Interviewer: What chemical problem does this site on the biotin attachment protein of Georgenia subflava pose?

Designer: Acidic side chains lie among small polar and hydrophobic ones, so a binder must cover greasy patches without stranding charges away from water. All structures and binding outcomes here are computed predictions, not measurements.

Interviewer: The target sequence is: MGRRTGMTDVEFPTVDGSRACLTGLVSVWHVGDGERVEPGRVVAEVELGDVETEVLAPAAGVLRHLVSVDEISAQGVPIARVEQAEE

The starting antibody Fv is: VH: QVQLVQSGAEVKKPGASVKVSCKASGYTFTSDIISWVRQAPGQGIEWMGWIDANNGRTNYAQKVQGRVTMTTDRSTSTAYMDLRSLRSDDTAVYYCARRPPRSSRRRTGDGGIDVWGQGTTVTVSS VL: DVVMTQSPLSLPVTLGQPASISCRSSQSLVLFFLLSQLNWFQQRPGQSPRRLIYKVSNRDSGVPDRFSGSGSGTDFTLKISRVEAEDVGFYYCMQDFGGLLTFGGGTKVEIK

Predicted complex (target, then binder):
């Protein structure tokens, strides 16, 4: 019997403001590709203009990177995903 | 001391492949981005791509896309660049190069290249 | 698709005189929130390149203060205030834009 693996995207955070930069980058990964996380674990730090902020794991599971450090990304774009076991 | 030490010179025939190694020492090879570049005789520097040792992601320059594979072995702190279907215009000195480390709380050493390997001469001739 | 254009391609200079190398990007390197990632490298004859300048104007450790970098937007300059014999070689600018590295064509500095 097969089981589906749930996946939850970890998105580049959005910042309030009419002049919020559309592009940014991940500056640090605190959790490696293939490592397990729990919800609320800080997985990355990102830069968006003058703003630096932390990105938290949204779910439990195995983290997969979708971008590398300093690769151009944008608000709302997935930067990682958490692979979850099915119920 | 931070060093990148590359494998020795290679002479190849057209159509062969070459795999150049780049061993890192003097620092932790766990979050490195390693770029590969080349310099043909008497010419400028051409970027070939990079590999992220942390997650295995690669980004290849379009000119070599489809002919290049970059890999790492974290247990030996070594990066590899494998170039296939060699042509005479692939004759060059090949360099590996490190992106400087950085933190979001420190904006020093951001991006670019801070350490170069010594170079590996690859000669492709009939 | 950023193109970095260096000028001049060849720069014969007199010892003790200033030298100036220009690097122009086809696209602005200053975006809303990204820092400029322009580097300058020196390649002495028979050697691998070494970093001189990072982030436009910061000298790397051990680089003499006669080297300076400046510029913004699309136009960048490396200056040598007084050229010494050891400064012979090739100089390259390089843009790092989100991990994509683009080199200028190089400038040969030689003593005339």
């Amino acid at each position: 019997m097969g089981r589906r693996t749930g996946m939850t995207d970890v998105e580049f955070p959005t910042v309030d403001g009419s002049r919020a930069c559309l592009t940014g980058l991940v500056s640090v990964w605190h959790v490696g590709d293939g490592e397990r996380v729990e919800p609320g674990r800080v997985v990355a730090e990102v830069e968006l203009g003058d703003v630096e902020t932390e990105v938290l794991a949204p779910a439990a599971g195995v983290l997969r990177h979708l971008v590398s450090v300093d690769e151009i990304s944008a608000q709302g774009v997935p930067i990682a995903r958490v692979e979850q076991a099915e119920e | 001391q931070v060093q990148l030490v590359q494998s020795g010179a290679e002479v190849k025939k057209p159509g062969a492949s070459v795999k150049v190694s780049c061993k890192a020492s003097g620092y932790t090879f766990t979050s490195d981005i390693i770029s590969w570049v080349r310099q043909a005789p008497g010419q400028g520097i051409e970027w070939m791509g990079w590999i992220d040792a942390n997650n295995g992601r690669t980004n290849y320059a379009q000119k070599v896309q489809g002919r290049v594979t970059m890999t790492t072995d974290r247990s030996t702190s070594t990066a590899y660049m494998d170039l296939r279907s060699l042509r005479s215009d692939d004759t060059a000195v090949y360099y590996c190069a490190r992106r400087p480390p950085r933190s979001s709380r420190r904006r020093t050493g951001d991006g670019g290249i801070d350490v170069w390997g010594q170079g590996t001469t690859v000669t492709v001739s009939s | 698709d950023v193109v970095m254009t260096q000028s001049p391609l060849s720069l014969p200079v007199t010892l003790g005189q200033p030298a100036s190398i220009s690097c122009r990007s086809s696209q602005s390197l200053v975006l809303f929130f990204l820092l400029s990632q322009l580097n300058w490298f020196q390649q002495r004859p028979g050697q691998s390149p070494r970093r001189l300048i990072y982030k436009v104007s910061n000298r790397d450790s051990g680089v003499p203060d006669r080297f300076s970098g400046s510029g913004s937007g699309t136009d960048f300059t490396l200056k040598i205030s007084r050229v010494e014999a050891e400064d012979v070689g090739f100089y390259y600018c390089m843009q790092d834009f989100g991990g994509l590295l683009t080199f200028g064509g190089g400038t040969k500095v030689e003593i005339k």

Numbering runs sequentially along each chain. H: and L: mark the binder's heavy and light chains, and target residues have no prefix.

The first step combines N to E at H:55, R to K at H:57 and R to K at H:102. H:N55 touches D33 and hydrogen-bonds to H65, H:R57 grips L66 through S68 and pairs with E71, and H:R102 pairs with E47 and D70. Is the set worth keeping?

Designer: No, predicted binding falls steeply, and no reliable complex emerges. Glutamate may repel D33, and lysine offers fewer hydrogen bonds than arginine, but the effects cannot be separated.

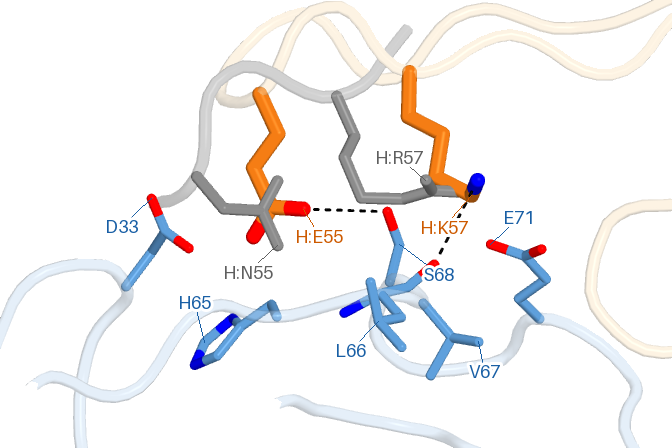
R to K at H:57 and N to E at H:55 near D33, H65 and E71, with old side chains gray, new ones orange and target residues blue. These views use one predicted model apiece and draw its polar contacts as dashes; a bond that most other predictions lack is treated as absent in the text.

Interviewer: Is binding preserved with just N to S at H:55, beside D33 and H65?

Designer: Yes, essentially preserved in the prediction. Serine touches D33 but loses H65, suggesting that hydrogen bond is dispensable. The starting design remains the current lead.

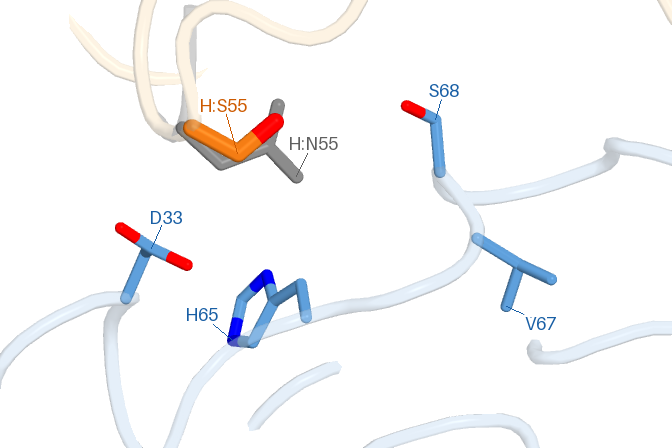
N to S at H:55, with D33 and H65.

Interviewer: H:R105, in the third heavy loop, only grazes E45 and E52. Does R to L there diminish binding?

Designer: No, predicted binding is about the same. Leucine finds no lasting contact, and the arginine probably contributes little. The substitution is set aside.

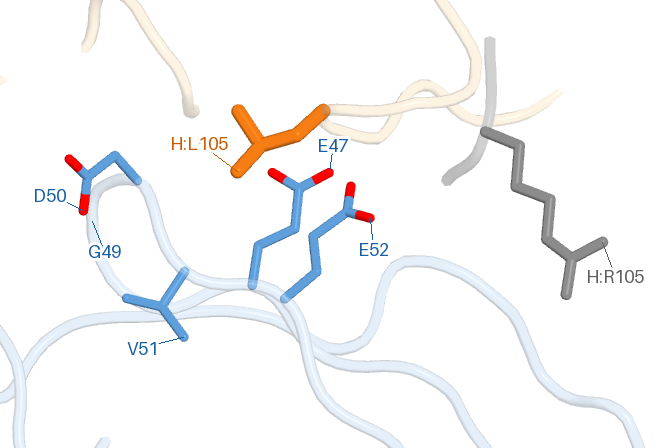
R to L at H:105 near V51 and E52, with the old binder laid onto the new pose.

Interviewer: L:G99, in the third light loop, brushes D70. Does G to L there reduce affinity?

Designer: No, it raises predicted affinity, giving a new current lead. Leucine rests against D70 and E71, the pose shifts, and L:G98 gains a backbone hydrogen bond with I72. It likely fills space that glycine leaves empty, since even acidic side chains have nonpolar stems to lean on.

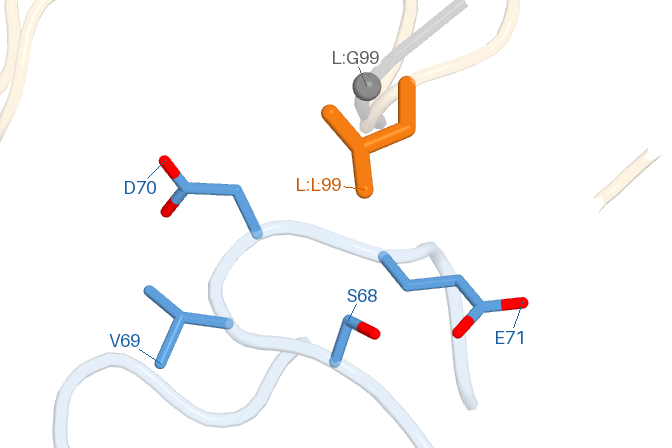
G to L at L:99, with D70 and E71.

Interviewer: Take R to L at H:99, R to H at H:102 and R to N at H:107. These arginines pair, respectively, with D70, with E47 and D70, and with E52. Would you keep the combination?

Designer: No, modelled binding declines sharply, with no trustworthy pose. Removing three positive charges facing acids is the likely cause, though no single substitution can be blamed.

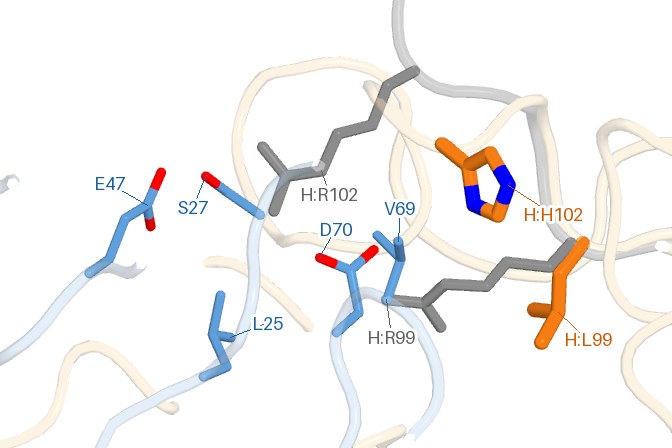
R to H at H:102 and R to L at H:99 near E47 and D70, overlaid on the earlier pose.

Interviewer: Does binding survive L to Y at L:99, where leucine lies against D70 and E71?

Designer: It is predicted to be greatly reduced. Tyrosine touches only E71, and both the L:G98 bond to I72 and the H:R107 salt bridge disappear. The ring may be too bulky for the loop to sit closely.

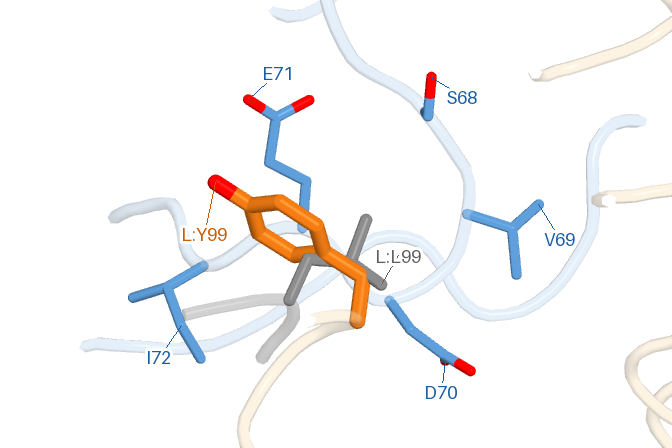
L to Y at L:99, with D70, E71 and I72.

Interviewer: H:R99 forms a salt bridge with D70. Is binding diminished by R to K there?

Designer: Yes, the prediction is weaker. Lysine keeps the bridge, and some contacts appear elsewhere, but L:G98 loses its bond to I72. Charge alone seems insufficient; arginine's reach and flat, branched tip may matter too.

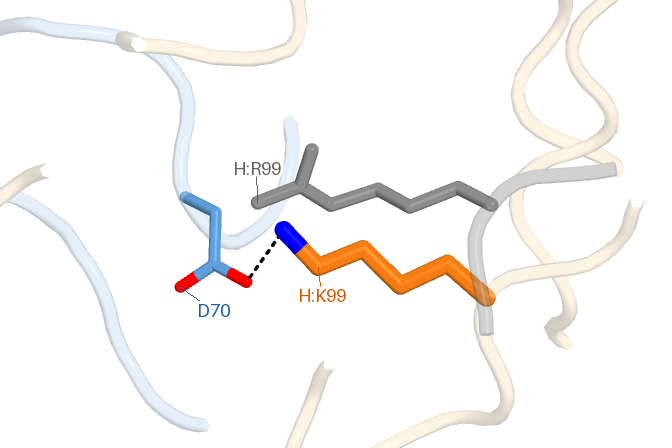
R to K at H:99, with D70.

Interviewer: Back at the leucine beside D70 and E71, does L to F at L:99 reduce affinity?

Designer: Yes, computed affinity drops greatly, and the binder finds no convincing placement. Phenylalanine lacks tyrosine's hydroxyl, so their shared ring is the likelier problem.

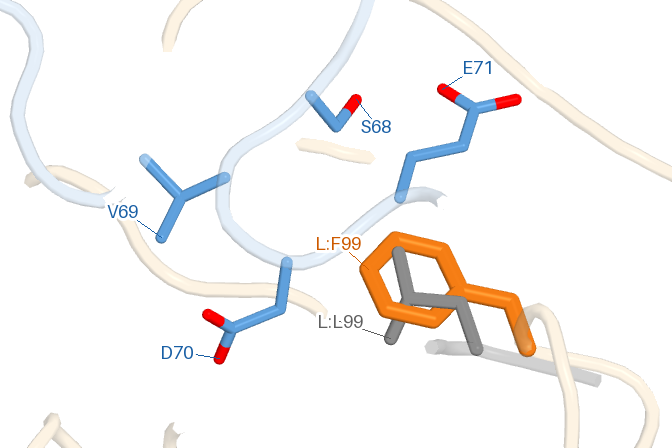
L to F at L:99, with D70 and E71.

Interviewer: H:I33, in the first heavy loop, skims S68 and V69. Would I to F there be worth adopting?

Designer: No, predicted binding declines heavily. Phenylalanine reaches S68, but the pose shifts, separating H:R102 from S27 and L:G98 from I72. The extra bulk probably displaces the binder.

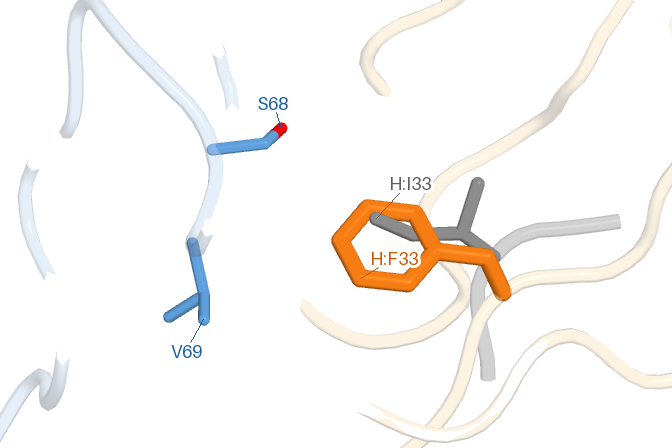
I to F at H:33, with S68 and V69.

Interviewer: Now combine N to I at H:55, F to G at L:32 and L to T at L:99. The old residues contact D33 and H65, T23, and D70 and E71, respectively. Is binding preserved?

Designer: Yes, it is predicted to hold about level, so the current lead stays. Isoleucine touches both D33 and H65, glycine just grazes D50, and threonine keeps only D70. Gains and losses could be cancelling.

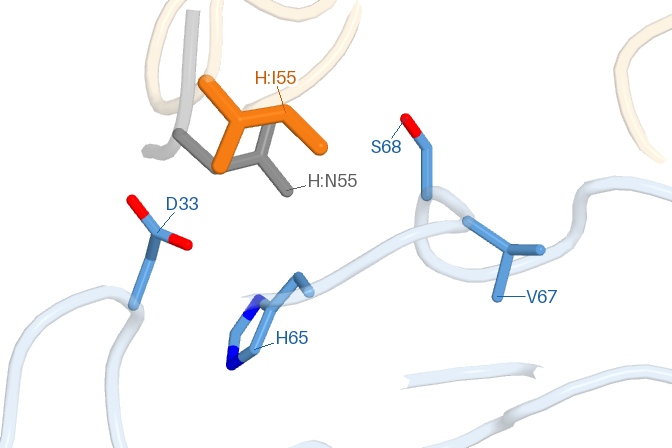
N to I at H:55, with D33 and H65.

Interviewer: H:N55 still touches D33 and hydrogen-bonds to H65. Does N to L alone diminish binding?

Designer: No, modelled binding is enhanced, and this becomes the current lead. Leucine meets both residues without the hydrogen bond, and H:R107 loses its bridge to E52. The contacts don't explain the gain, though leucine may be cheaper to bury than an amide.

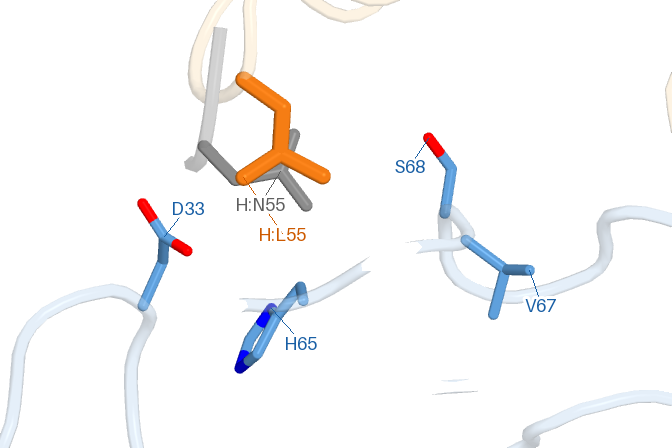
N to L at H:55, with D33 and H65.

Interviewer: Nearby in the second heavy loop, H:D52 sits against S68 and hydrogen-bonds to it. Does D to L there reduce affinity?

Designer: Yes, predicted affinity plunges, and no dependable pose remains. Leucine cannot accept a hydrogen bond from the serine, which may be what anchors this loop.

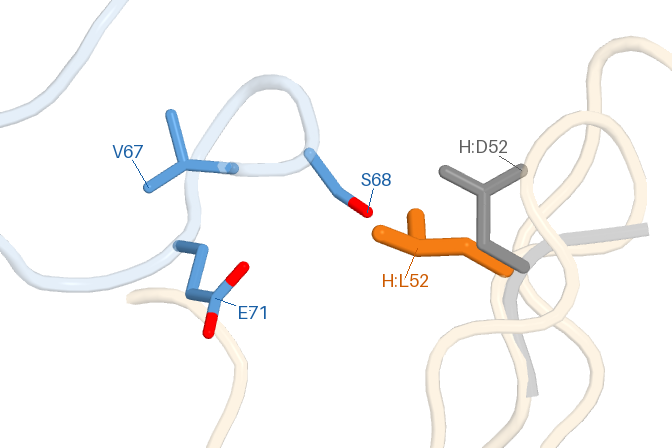
D to L at H:52 near S68, overlaid on the earlier pose.

Interviewer: Consider V to E at L:30, L to R at L:34 and F to Y at L:97. The first two currently lack steady contacts, while L:F97 leans on I72. Are these worth keeping?

Designer: Yes, predicted binding improves, and all three enter the current lead. L:R34 pairs with E52 and hydrogen-bonds to the D50 backbone, L:Y97 stays on I72, and L:E30 makes no steady contact. L:L35 also gains T23 and I72, and L:L99 gains a backbone bond with D70. The arginine plausibly helps, but this step cannot isolate it.

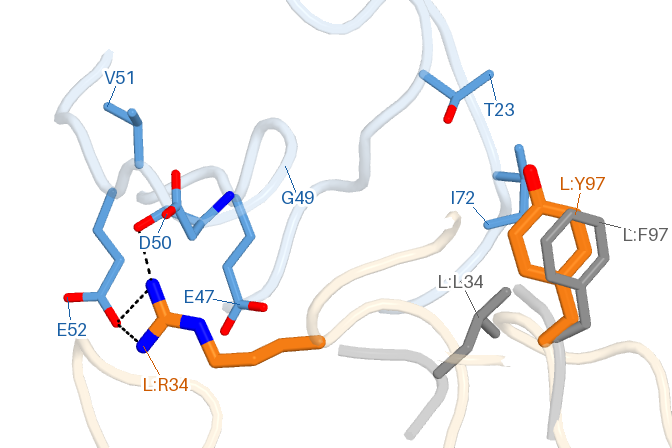
L to R at L:34 and F to Y at L:97 near D50, E52 and I72, with the old binder laid onto the new pose.

Interviewer: H:R57 lies along L66 and V67, bonds to the L66 backbone and pairs with E71. Is binding preserved with R to Y there?

Designer: No, it is much reduced in the model, which gives no credible pose. A neutral, rigid ring presumably cannot serve both the backbone and the acid.

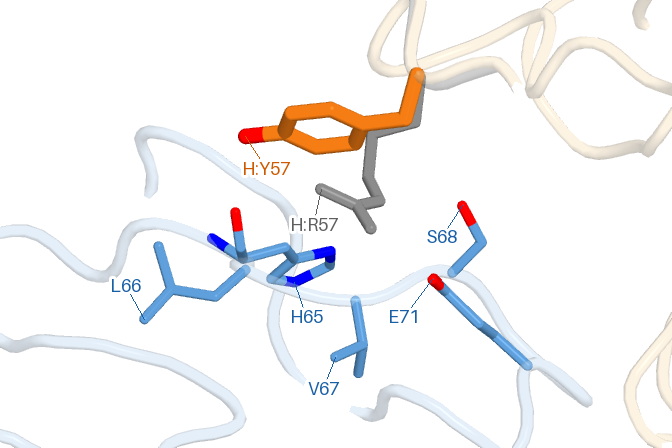
R to Y at H:57 near L66, V67 and E71, overlaid on the earlier pose.

Interviewer: Is binding diminished by R to N at H:99, the partner of D70?

Designer: Yes, the prediction is weaker. Asparagine has no lasting target contact, probably being too short as well as uncharged. A new bond from the H:R102 backbone to D70 does not compensate.

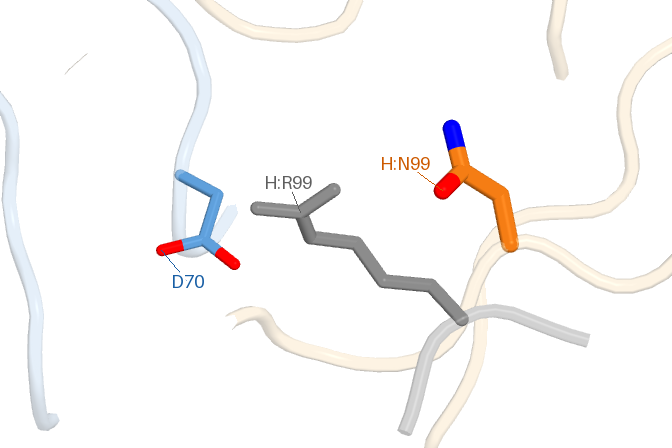
R to N at H:99, with D70.

Interviewer: Take L to R at H:55, R to F at H:57 and R to I at H:99. The leucine covers D33 and H65, and the arginines pair with E71 and D70. Do these reduce affinity?

Designer: Yes, severely in the prediction, with no settled complex. Losing both salt-bridging arginines could account for it, so arginine at H:55 cannot be judged separately.

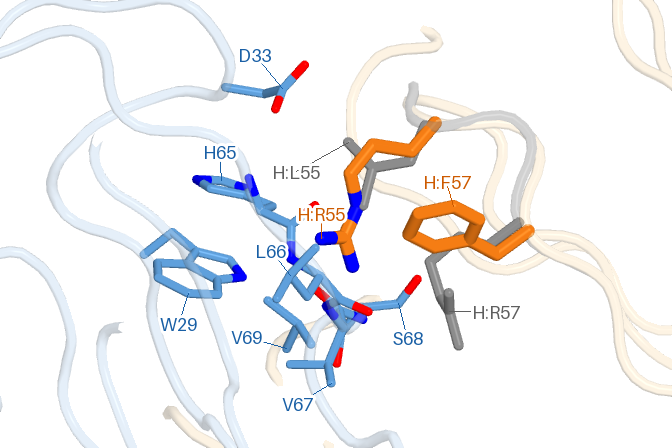
R to F at H:57 and L to R at H:55 near D33, H65 and L66, overlaid on the earlier pose.

Interviewer: L:R34 engages E52 and the D50 backbone. Would R to M there be worth keeping?

Designer: No, computed binding declines. Methionine holds no steady contact, and neighbouring L:L35 loses T23, G24 and L25. This single substitution suggests that the arginine's charged tip helps seat the first light loop.

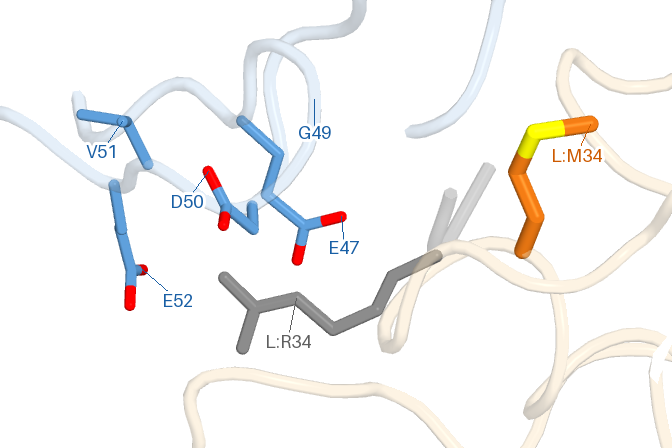
R to M at L:34, with D50 and E52.

Interviewer: Is binding preserved with D to Y at H:52, the hydrogen-bond partner of S68?

Designer: No, predicted binding is far weaker. Tyrosine touches S68 without bonding to it, H:W50 loses S68, and L:L99 loses its backbone bond with D70. As with leucine, the missing short polar group seems the likely cause.

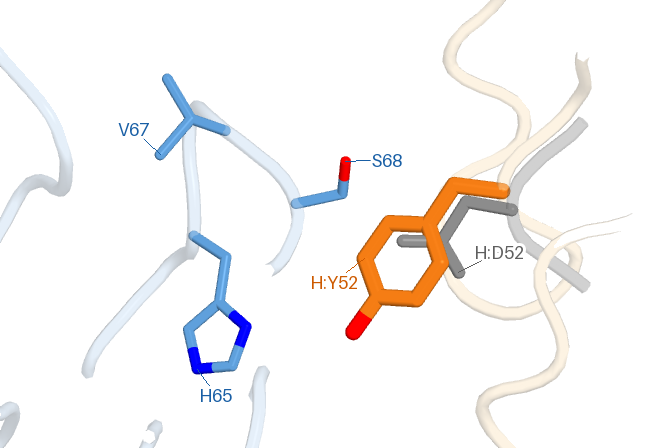
D to Y at H:52, with S68.

Interviewer: Which design comes out best overall?

Designer: The one carrying N to L at H:55, V to E at L:30, L to R at L:34, F to Y at L:97 and G to L at L:99. It is predicted to bind far better than the start, with a confidently modelled interface.

Its sequence is: VH: QVQLVQSGAEVKKPGASVKVSCKASGYTFTSDIISWVRQAPGQGIEWMGWIDANLGRTNYAQKVQGRVTMTTDRSTSTAYMDLRSLRSDDTAVYYCARRPPRSSRRRTGDGGIDVWGQGTTVTVSS VL: DVVMTQSPLSLPVTLGQPASISCRSSQSLELFFRLSQLNWFQQRPGQSPRRLIYKVSNRDSGVPDRFSGSGSGTDFTLKISRVEAEDVGFYYCMQDYGLLLTFGGGTKVEIK

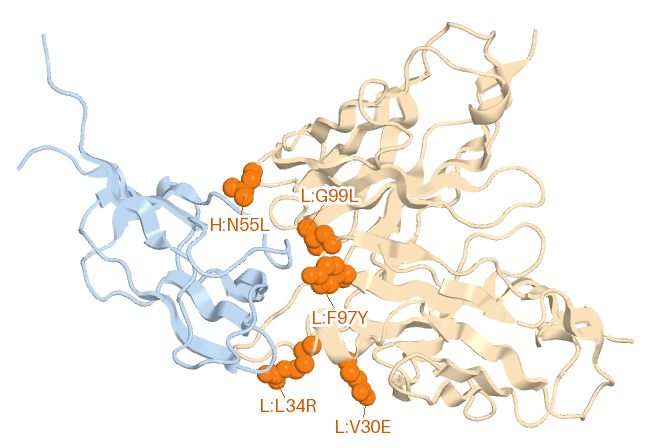
The final complex, with the target pale blue, the binder pale orange and side chains differing from the start as orange spheres.

Interviewer: What does this target want from a binder?

Designer: The predictions favor arginines facing its acids: H:57 at E71, H:99 at D70 and L:34 at E52. H:R102 also pairs with D70, though it is never changed alone. They favor aspartate at H:52 for S68, leucine at H:55 against D33 and H65, and leucine at L:99 against D70 and E71. H:W50, L:F33, L:L35 and L:Y97 supply further packing, the last two around I72.

They disfavor aromatic rings at H:33, H:52, H:57 and L:99, leucine at H:52, and neutral replacements for the arginines at H:57, H:99 and L:34. At H:99, even lysine falls short.